Side-chain recognition of a pentapeptide repeat protein by a nanobody

Target sequence: MCNFSNDMTNLKGKTLSSALMSDAKFDGADMTAVIMSKAYAVGASFKGTIFRNAVVDRVAFDKSDMRGVQFISTVLISGSTFEGANLEGASFEEALIGYVDIQKLCRNATLPEESRIDLACKP

Starting nanobody: QVQLQESGGGLVQAGGSLRLSCAASGSVSTRPMNTWYRQAPGKQREWVATMSYKGRADYASSVEGRFTLSRDNAKNTVYLQMNSLKPEDTAVYYCNLVDLRGDYWGQGTQVTVSS

The predicted pose of the binder on its target:
């Protein structure tokens, strides 16, 4: 289990694989180059969090607040789940994501129109 | 199935330069994310630099301005140019490749910077 310090705003380059993050707050955090494979982040908050050049595969983001989250510049998110997550304002520019996982994201009603275009969601 | 081979490590005086190479062989990745990590004796592995599949690079603050990451897609090789080396840069450097198939690691190359 990873120990989250008082400096939750700068996690750049950190390894957080399999971390238990339920209900934790990472709003505005810089998660550039983070490895979070298999983390359990149900109900956590990632408002405005930056996932740049990061490995965020097989993460449970269900019921999380992800308003304004940025999955940009090569972010591996395959196998991650977003059931009930709030994705208003979320960006998926250049995200590395498989076709099946794209289809799951496109079903989230909070996904913004620009991200639907970037992910090539069906109309 | 990708194999990664690092090269270019060695012994160098403080202030010197080295260029590390990471050559990929096997099934060619079309959208690789390439990363260098380093690990000094008795310390946790530390992120150094990452390049997106479109060529945008991010660096750890401890190396920014001194290290430059580049990629030659035709040769499936990633380079880490390390300038103004310091004794605290002494570590085994590992290259990493991530794509939709998974992640792949080299075996590491030793860099030693003497004072």
């Amino acid at each position: 289990m990873c120990n989250f310090s008082n400096d939750m705003t700068n996690l750049k380059g950190k390894t957080l694989s399999s971390a238990l993050m339920s209900d934790a707050k990472f709003d505005g955090a810089d998660m550039t180059a983070v490895i979070m494979s298999k983390a359990y982040a149900v109900g956590a908050s990632f408002k405005g969090t930056i996932f740049r050049n990061a490995v965020v595969d097989r993460v449970a983001f269900d019921k999380s607040d992800m308003r304004g989250v940025q999955f940009i510049s090569t972010v591996l998110i395959s196998g991650s789940t977003f059931e009930g997550a709030n994705l208003e304002g979320a960006s998926f520019e250049e995200a590395l994501i498989g076709y099946v996982d794209i289809q799951k994201l496109c079903r989230n009603a909070t996904l913004p129109e620009e991200s639907r275009i970037d992910l090539a969601c069906k109309p | 199935q990708v194999q990664l081979q690092e090269s270019g490590g060695g012994l160098v005086q403080a202030g010197g330069s080295l260029r590390l190479s990471c050559a990929a062989s096997g099934s060619v990745s079309t959208r690789p994310m390439n990363t260098w990590y380093r690990q000094a004796p008795g310390k946790q592995r530390e992120w150094v630099a990452t390049m997106s599949y479109k060529g945008r690079a991010d660096y750890a603050s401890s190396v920014e301005g001194r290290f430059t990451l580049s990629r030659d897609n035709a040769k499936n090789t990633v380079y880490l140019q390390m300038n103004s080396l310091k004794p605290e840069d002494t570590a085994v450097y590992y290259c990493n490749l991530v794509d939709l198939r998974g992640d792949y690691w080299g075996q590491g190359t030793q860099v030693t910077v003497s004072s």

The target was a pentapeptide repeat-containing protein from the moss Ceratodon purpureus, or possibly one domain of it. The site lay mainly in loops, running from target Lys12 and Ala33, past Arg52, Asn53 and Thr74, to Glu94 and the nonpolar Val55, Leu76, Leu96 and Ile97. The nanobody engaged it with framework residues and all three complementarity-determining regions (CDRs). Numbering is sequential along each chain and follows no antibody scheme.

All structures and effects on binding were computed, so they are plausible estimates rather than measurements. Each mutant was made from the best nanobody so far, called the template.

1. Met33 in CDR1, which lay against target Asn53 and Thr74, was changed to Leu. Judged against the starting nanobody, the mutation conferred improved predicted binding, and the mutant became the template. Leucine kept both contacts. Its branched, less flexible side chain may have filled the space at a lower cost in conformational freedom.

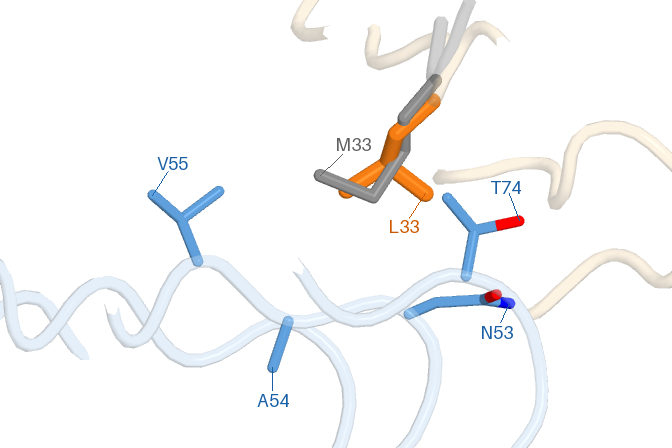
Met33 to Leu beside target Asn53, Ala54, Val55 and Thr74, with the old side chain gray, the new one orange and target residues blue. In every panel, a dashed line is a polar contact in that particular model; only those that persist from model to model count as bonds in the text.

2. Thr50 to His in CDR2 was combined with Leu100 to Tyr in CDR3. The threonine had touched target Asn53, and the leucine target Leu96 and Ile97. Relative to the template, this mutant was predicted to bind far worse. It could not be placed reliably on the target. Either ring may have been too bulky for its position.

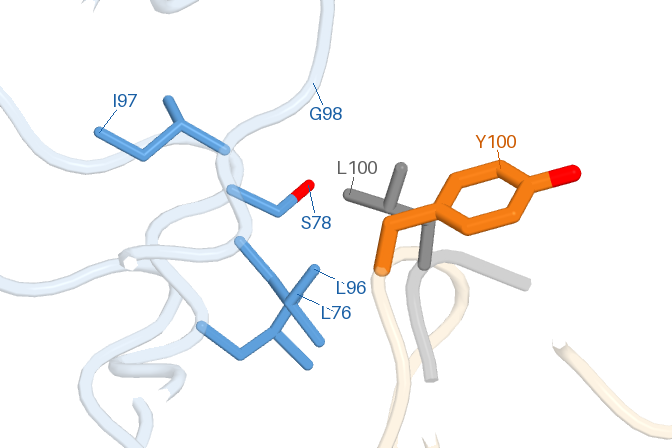
Leu100 to Tyr near target Leu76, Leu96 and Ile97.

3. Tyr53 in CDR2 became Leu, and Val98 in CDR3 became Ser. The tyrosine had touched target Thr74 and Glu94, with a backbone hydrogen bond to Thr74; the valine had met target Val55 and Leu76. When the pair was modeled, the complex was greatly destabilized. Leu53 lay against target Ser73 and Leu96 instead, and Ser98 only grazed the surface. A small hydroxyl side chain probably covered the nonpolar patch poorly, although either mutation could have been responsible.

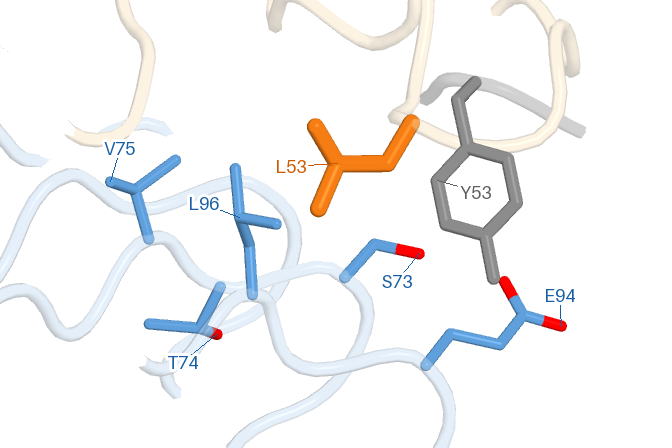
Tyr53 to Leu near target Ser73, Thr74, Glu94 and Leu96.

4. The next mutant carried Arg31 to Pro in CDR1 and Arg56 to Tyr in CDR2. Arg31 had rested on target Leu96, and Arg56 had made a backbone hydrogen bond to target Asn53. This nanobody was expected to bind much more weakly than the template. Tyr56 kept the bond, but Pro31 made no lasting contact, and binder Leu33 and Tyr53 both left target Thr74. Proline may have distorted CDR1, or the lost positive charges may have mattered near target Glu94.

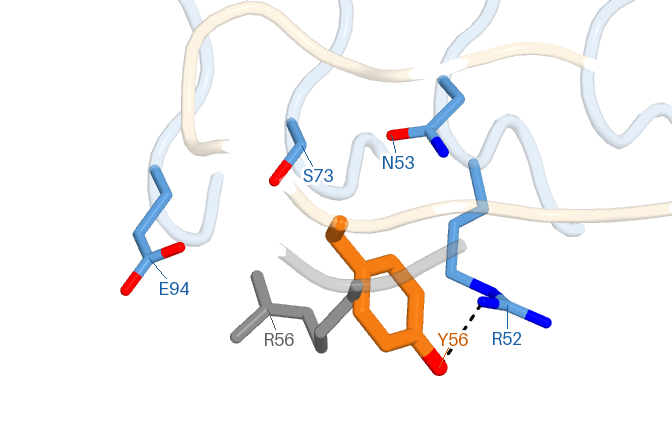
Arg56 to Tyr near target Arg52, Asn53, Ser73 and Glu94.

5. Within CDR1, Arg31 to Val was paired with Leu33 to Trp. The arginine had touched target Leu96, and the leucine target Asn53 and Thr74. Compared with the template, the pair conferred diminished predicted binding. Val31 retained its contact, while Trp33 hydrogen-bonded to target Asn53 and spread over Val55, Thr74, Val75, Leu76 and Leu96. However, binder Thr50 left target Asn53, and binder Tyr53 lost its bond to Thr74. The indole may have gained its contacts by displacing its neighbors.

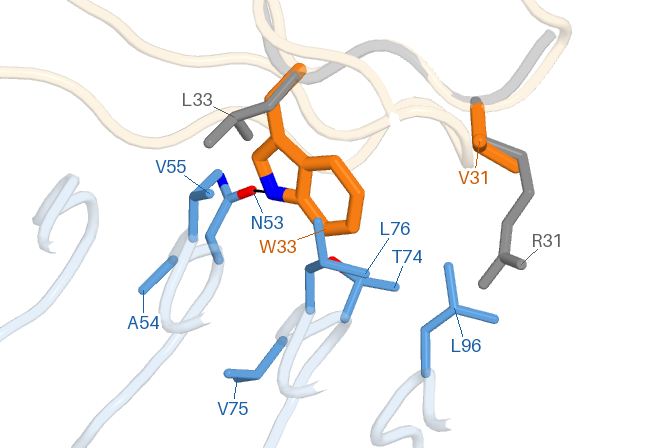
Leu33 to Trp and Arg31 to Val near target Asn53, Thr74, Leu76 and Leu96, with the old binder superposed on the new pose.

6. In CDR2, Tyr53, the partner of target Thr74 and Glu94, became Met, and Tyr59, which grazed target Lys12, became Leu. The prediction was for much poorer binding than the template's. Leu59 remained peripheral, while Met53 moved to target Ser73 and Leu96, as leucine had. The salt bridge from binder Asp58 to target Arg52 also broke, suggesting that CDR2 had settled differently.

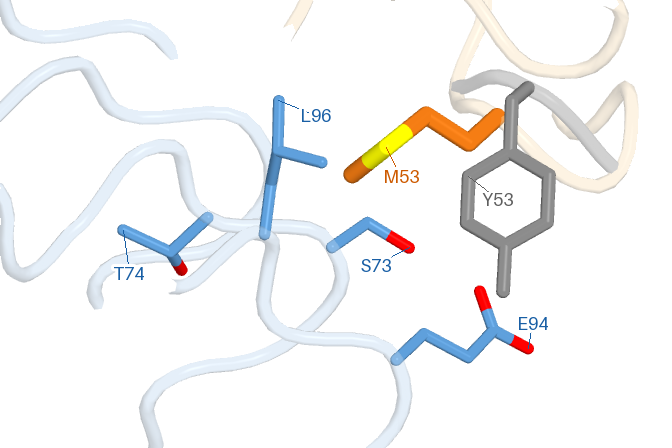
Tyr53 to Met near target Ser73, Thr74, Glu94 and Leu96.

7. Asn34 to Leu in CDR1 accompanied Ala57 to Thr in CDR2. Neither original residue had a persistent target contact. When these mutations were modeled, the complex was stabilized, and both passed into the template. Leu34 stayed clear of the target, Thr57 brushed target Arg52, and binder Asp58 now also lay against that arginine. The gain may have come indirectly, through support of the loops, but it could not be assigned to either mutation.

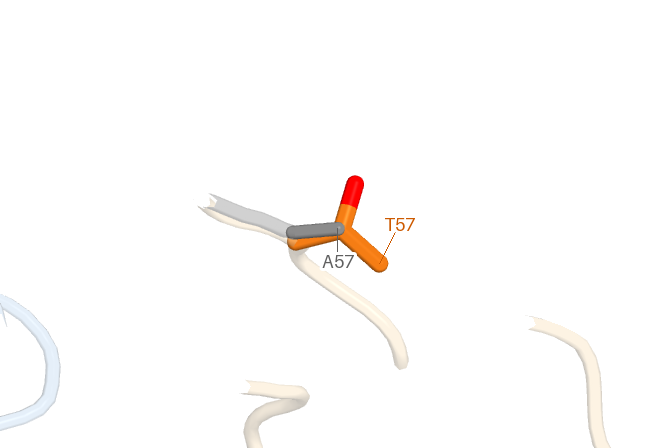
Ala57 to Thr, with no target residue near enough to be drawn.

8. Leu33 in CDR1, now touching target Asn53, Ala54 and Thr74, was returned to Met, and Ser52 in CDR2, also against Thr74, became Asn. This mutant was predicted to bind far more weakly than the template. Met33 missed target Ala54. Asn52 hydrogen-bonded to target Thr74, but the backbone bonds from binder Tyr53 and Arg56 disappeared. The reversal undid an earlier gain, and the larger asparagine may also have crowded CDR2.

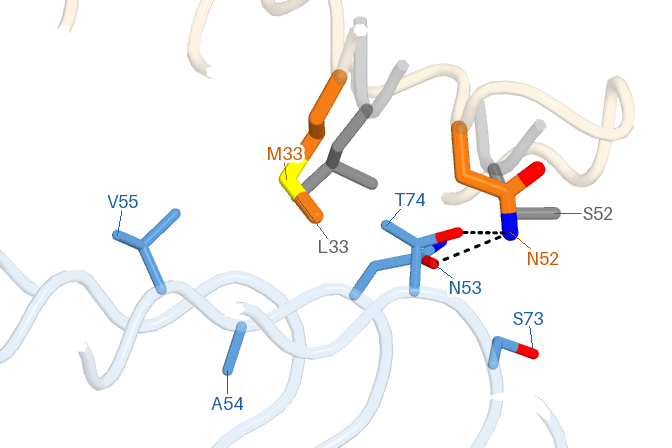
Leu33 to Met and Ser52 to Asn near target Asn53, Ala54 and Thr74.

9. Leu33 to Ser in CDR1 was joined by Tyr59 to Asp in CDR2. The leucine had covered target Asn53, Ala54 and Thr74, while the tyrosine skimmed target Lys12. Judged against the template, the pair sharply diminished predicted binding. The nanobody shifted: Ser33 only hydrogen-bonded to target Asn53, Asp59 remained marginal, and binder Arg56 approached the like-charged target Arg52. Lost nonpolar bulk at position 33 was a plausible cause.

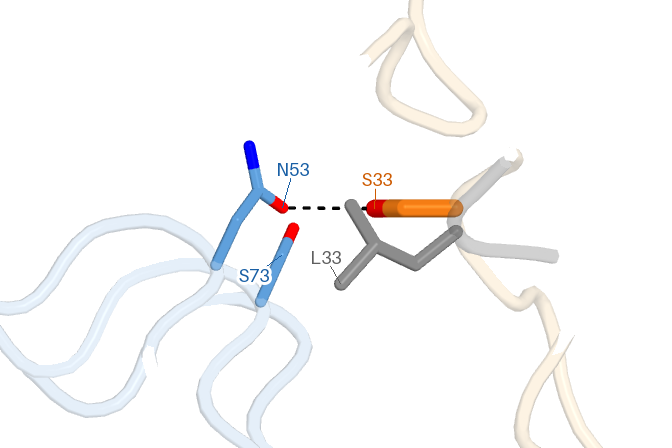
Leu33 to Ser near target Asn53 and Ser73, with the old binder superposed on the new pose.

10. Arg31 in CDR1, against target Leu96, became Asp, and Val98 in CDR3, against target Val55 and Leu76, became Ala. Relative to the template, the expected binding was far worse. Both replacements made only glancing contact. Shorter side chains probably left the hydrophobic patch poorly covered, and the new carboxylate may have been unwelcome near target Glu94.

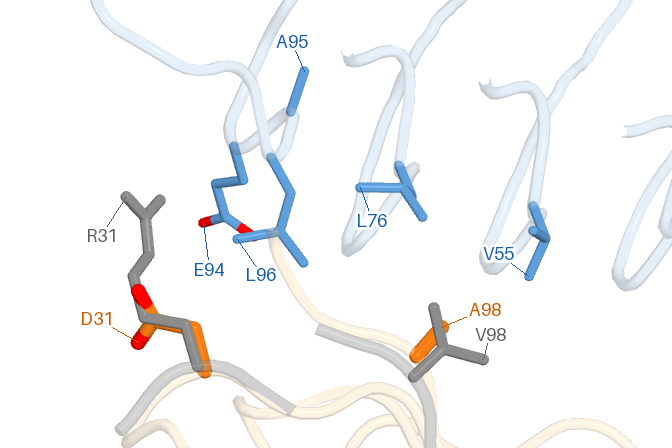
Val98 to Ala and Arg31 to Asp near target Val55, Leu76, Glu94 and Leu96.

11. Arg101 in CDR3, which had no lasting contact with the target, was changed to Leu. On modeling this mutation, the complex was destabilized. Leucine made no lasting contact either, so the contacts did not explain the result.

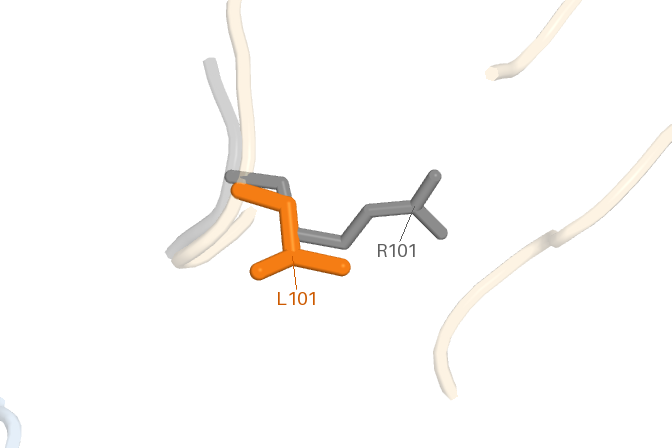
Arg101 to Leu, with no target residue close enough to appear.

12. Asp58 in CDR2 was changed to Arg. The aspartate had lain against target Thr32 and Arg52, forming a salt bridge with Arg52 and a hydrogen bond with Asn53. The mutant was computed to bind much more weakly than the template, and no dependable binding mode emerged. Charge reversal presumably replaced attraction to target Arg52 with repulsion, while adding considerable bulk.

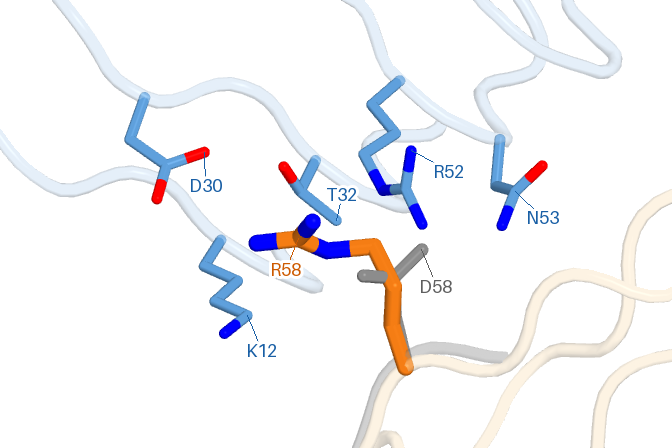
Asp58 to Arg near target Thr32, Arg52 and Asn53, with the mutant superposed on the template's pose.

13. Arg31 to Met and Leu33 to Asn were made together in CDR1. The arginine had met target Leu96, and the leucine target Asn53, Ala54 and Thr74. Set against the template, the pair conferred greatly diminished predicted binding, and the docking became uncertain. Asparagine approaches leucine in size, so the cost of burying its polar amide may have contributed, as may the loss of Arg31.

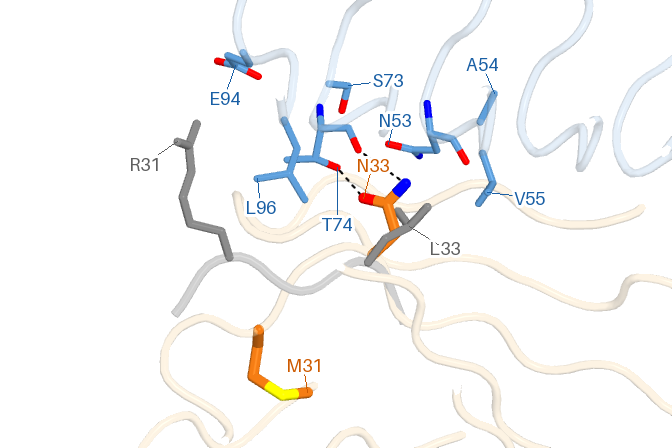
Leu33 to Asn and Arg31 to Met near target Asn53, Ala54, Thr74 and Leu96.

14. In CDR2, Tyr53 became Lys and Asp58 became Ala. The tyrosine had by now been touching target Thr74 and Leu96, and the aspartate had bonded to target Arg52 and Asn53. This mutant was predicted to bind far worse than the template, with no trustworthy placement. Alanine could supply neither polar bond, and lysine probably made a poor substitute for a ring beside target Leu96.

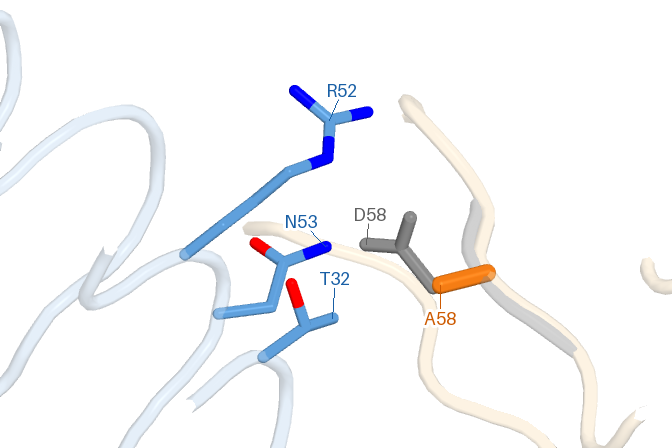
Asp58 to Ala near target Thr32, Arg52 and Asn53, with the mutant superposed on the template's pose.

15. Ser52 to Asp was combined with Tyr59 to Asn, both in CDR2. The serine had touched target Thr74, and the tyrosine had brushed target Lys12. When the pair was modeled, the complex was strongly destabilized. Asp52 came close to target Glu94, Asn59 lost contact, and binder Tyr53 left target Thr74. Repulsion between the carboxylates was a likely contributor, though asparagine had also fared badly at position 52, suggesting a size limit.

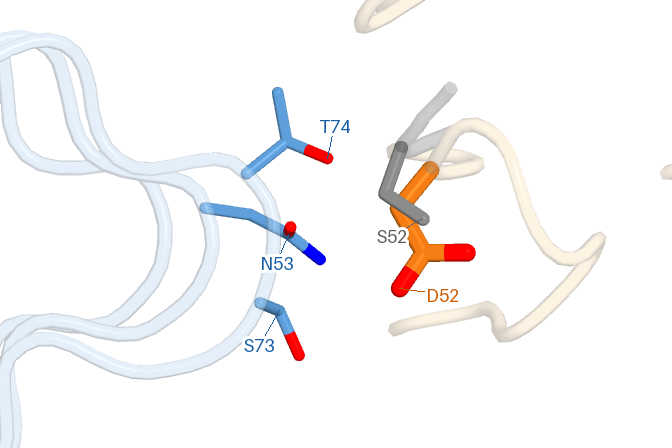
Ser52 to Asp near target Asn53, Ser73 and Thr74.

16. Leu100 in CDR3, which rested on target Leu96 and Ile97, was changed to Ser. The resulting nanobody was expected to bind much more weakly than the template and could not be docked with confidence. This lone mutation showed the importance of the leucine, which probably anchored CDR3 by shielding the target's aliphatic side chains from water.

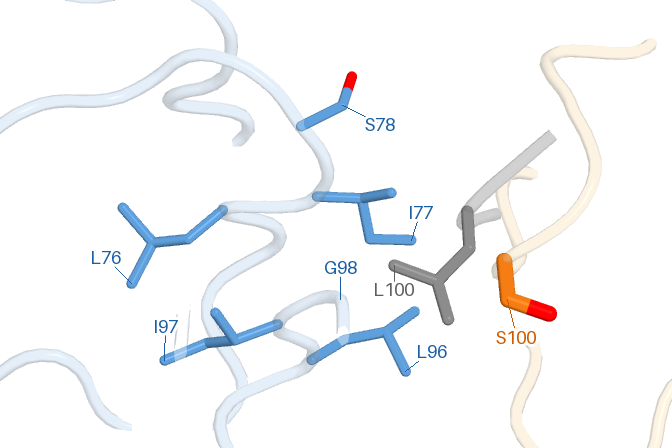
Leu100 to Ser near target Leu76, Leu96 and Ile97.

17. In CDR2, Thr50, against target Asn53, became Ser, and Asp58, bonded to target Arg52 and Asn53, became Thr. Judged against the template, these mutations greatly diminished predicted binding. Ser50 kept its contact, and Thr58 still touched target Thr32, Arg52 and Asn53, but without the salt bridge or hydrogen bond. Occupying the space was apparently no substitute for a carboxylate, although Ser50 may have shared the blame.

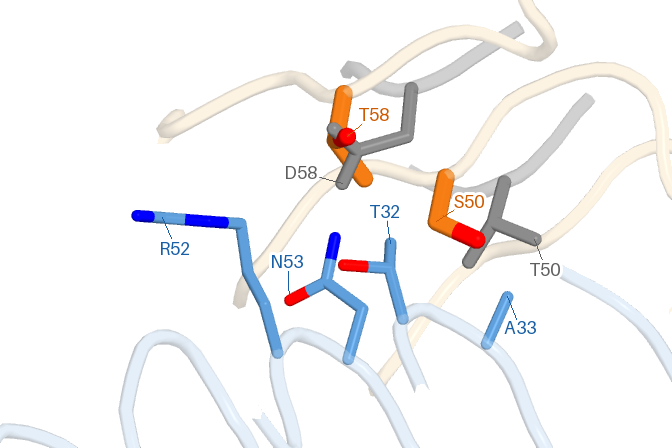
Asp58 to Thr and Thr50 to Ser near target Thr32, Arg52 and Asn53.

18. Tyr53 to Ser in CDR2 accompanied Leu100 to Phe in CDR3. The tyrosine had touched target Thr74 and Leu96, and the leucine target Leu96 and Ile97. Relative to the template, the modeled binding was far worse, and the arrangement of the complex was unresolved. Together with the tyrosine tried earlier at position 100, this suggested that shape mattered there as well as hydrophobicity, but neither ring was tested alone.

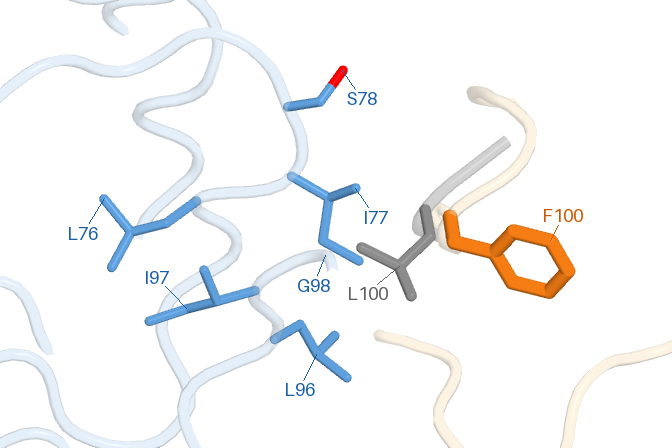
Leu100 to Phe near target Leu76, Leu96 and Ile97.

19. Pro32 in CDR1, which grazed target Thr74, became Tyr, and Asp103 in CDR3, which had no persistent target contact, became Ser. When the pair was modeled, the complex was stabilized, and both mutations were kept. Tyr32 only brushed target Leu96, Ser103 stayed clear, and binder Tyr53 lost its backbone bond to target Thr74. The contacts did not account for the gain; a freer CDR1 backbone or the removal of a negative charge may have helped.

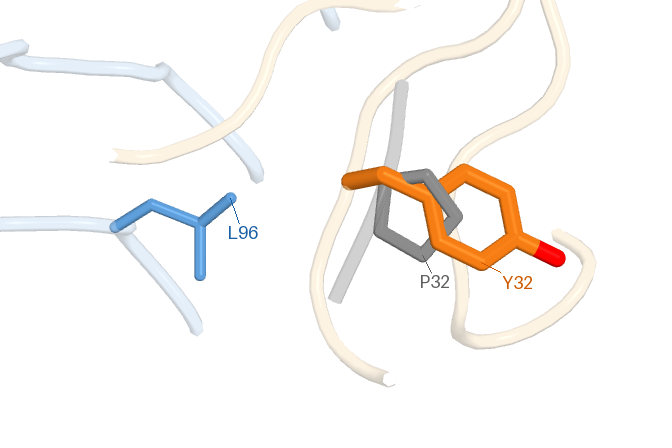
Pro32 to Tyr near target Leu96.

The best design overall carried Pro32 to Tyr, Met33 to Leu, Asn34 to Leu, Ala57 to Thr and Asp103 to Ser. It was predicted to bind far better than the starting nanobody, through a confidently modeled interface.

Final nanobody: QVQLQESGGGLVQAGGSLRLSCAASGSVSTRYLLTWYRQAPGKQREWVATMSYKGRTDYASSVEGRFTLSRDNAKNTVYLQMNSLKPEDTAVYYCNLVDLRGSYWGQGTQVTVSS

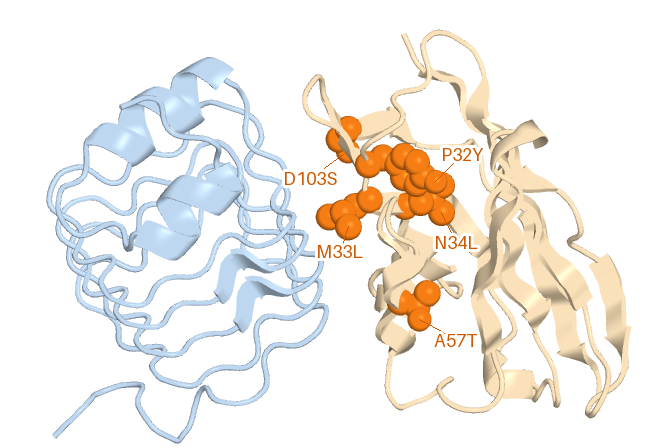
The whole final complex, with the target pale blue, the nanobody pale orange and side chains that differ from the start as orange spheres.

The predictions favored a binder with a carboxylate at position 58, pairing with target Arg52 and Asn53, and medium-sized aliphatic side chains nearby on the interface: Leu33 against target Asn53 and Ala54, Val98 against Val55, and Leu100 against Leu96 and Ile97. Single mutations supported the choices at 33, 58 and 100, whereas Val98 was only changed in pairs. The final complex also retained binder Arg31 against target Leu96, Thr50 against Asn53, Lys54 and Arg56 at Glu94, and framework Trp47 over Lys12, Gly13 and Ala33.

The predictions disfavored reversing the charge at binder position 58, putting serine at 100, and replacing Arg101 with leucine. On the weaker evidence of paired mutations, they also argued against polar residues or tryptophan at 33, smaller residues at 98, rings at 100, neutral residues at 58, enlarging Ser52, and replacing Arg31 or Tyr53. The favored changes refined position 33 or lay at the margins of the interface, leaving the central salt bridge and hydrophobic contacts in place.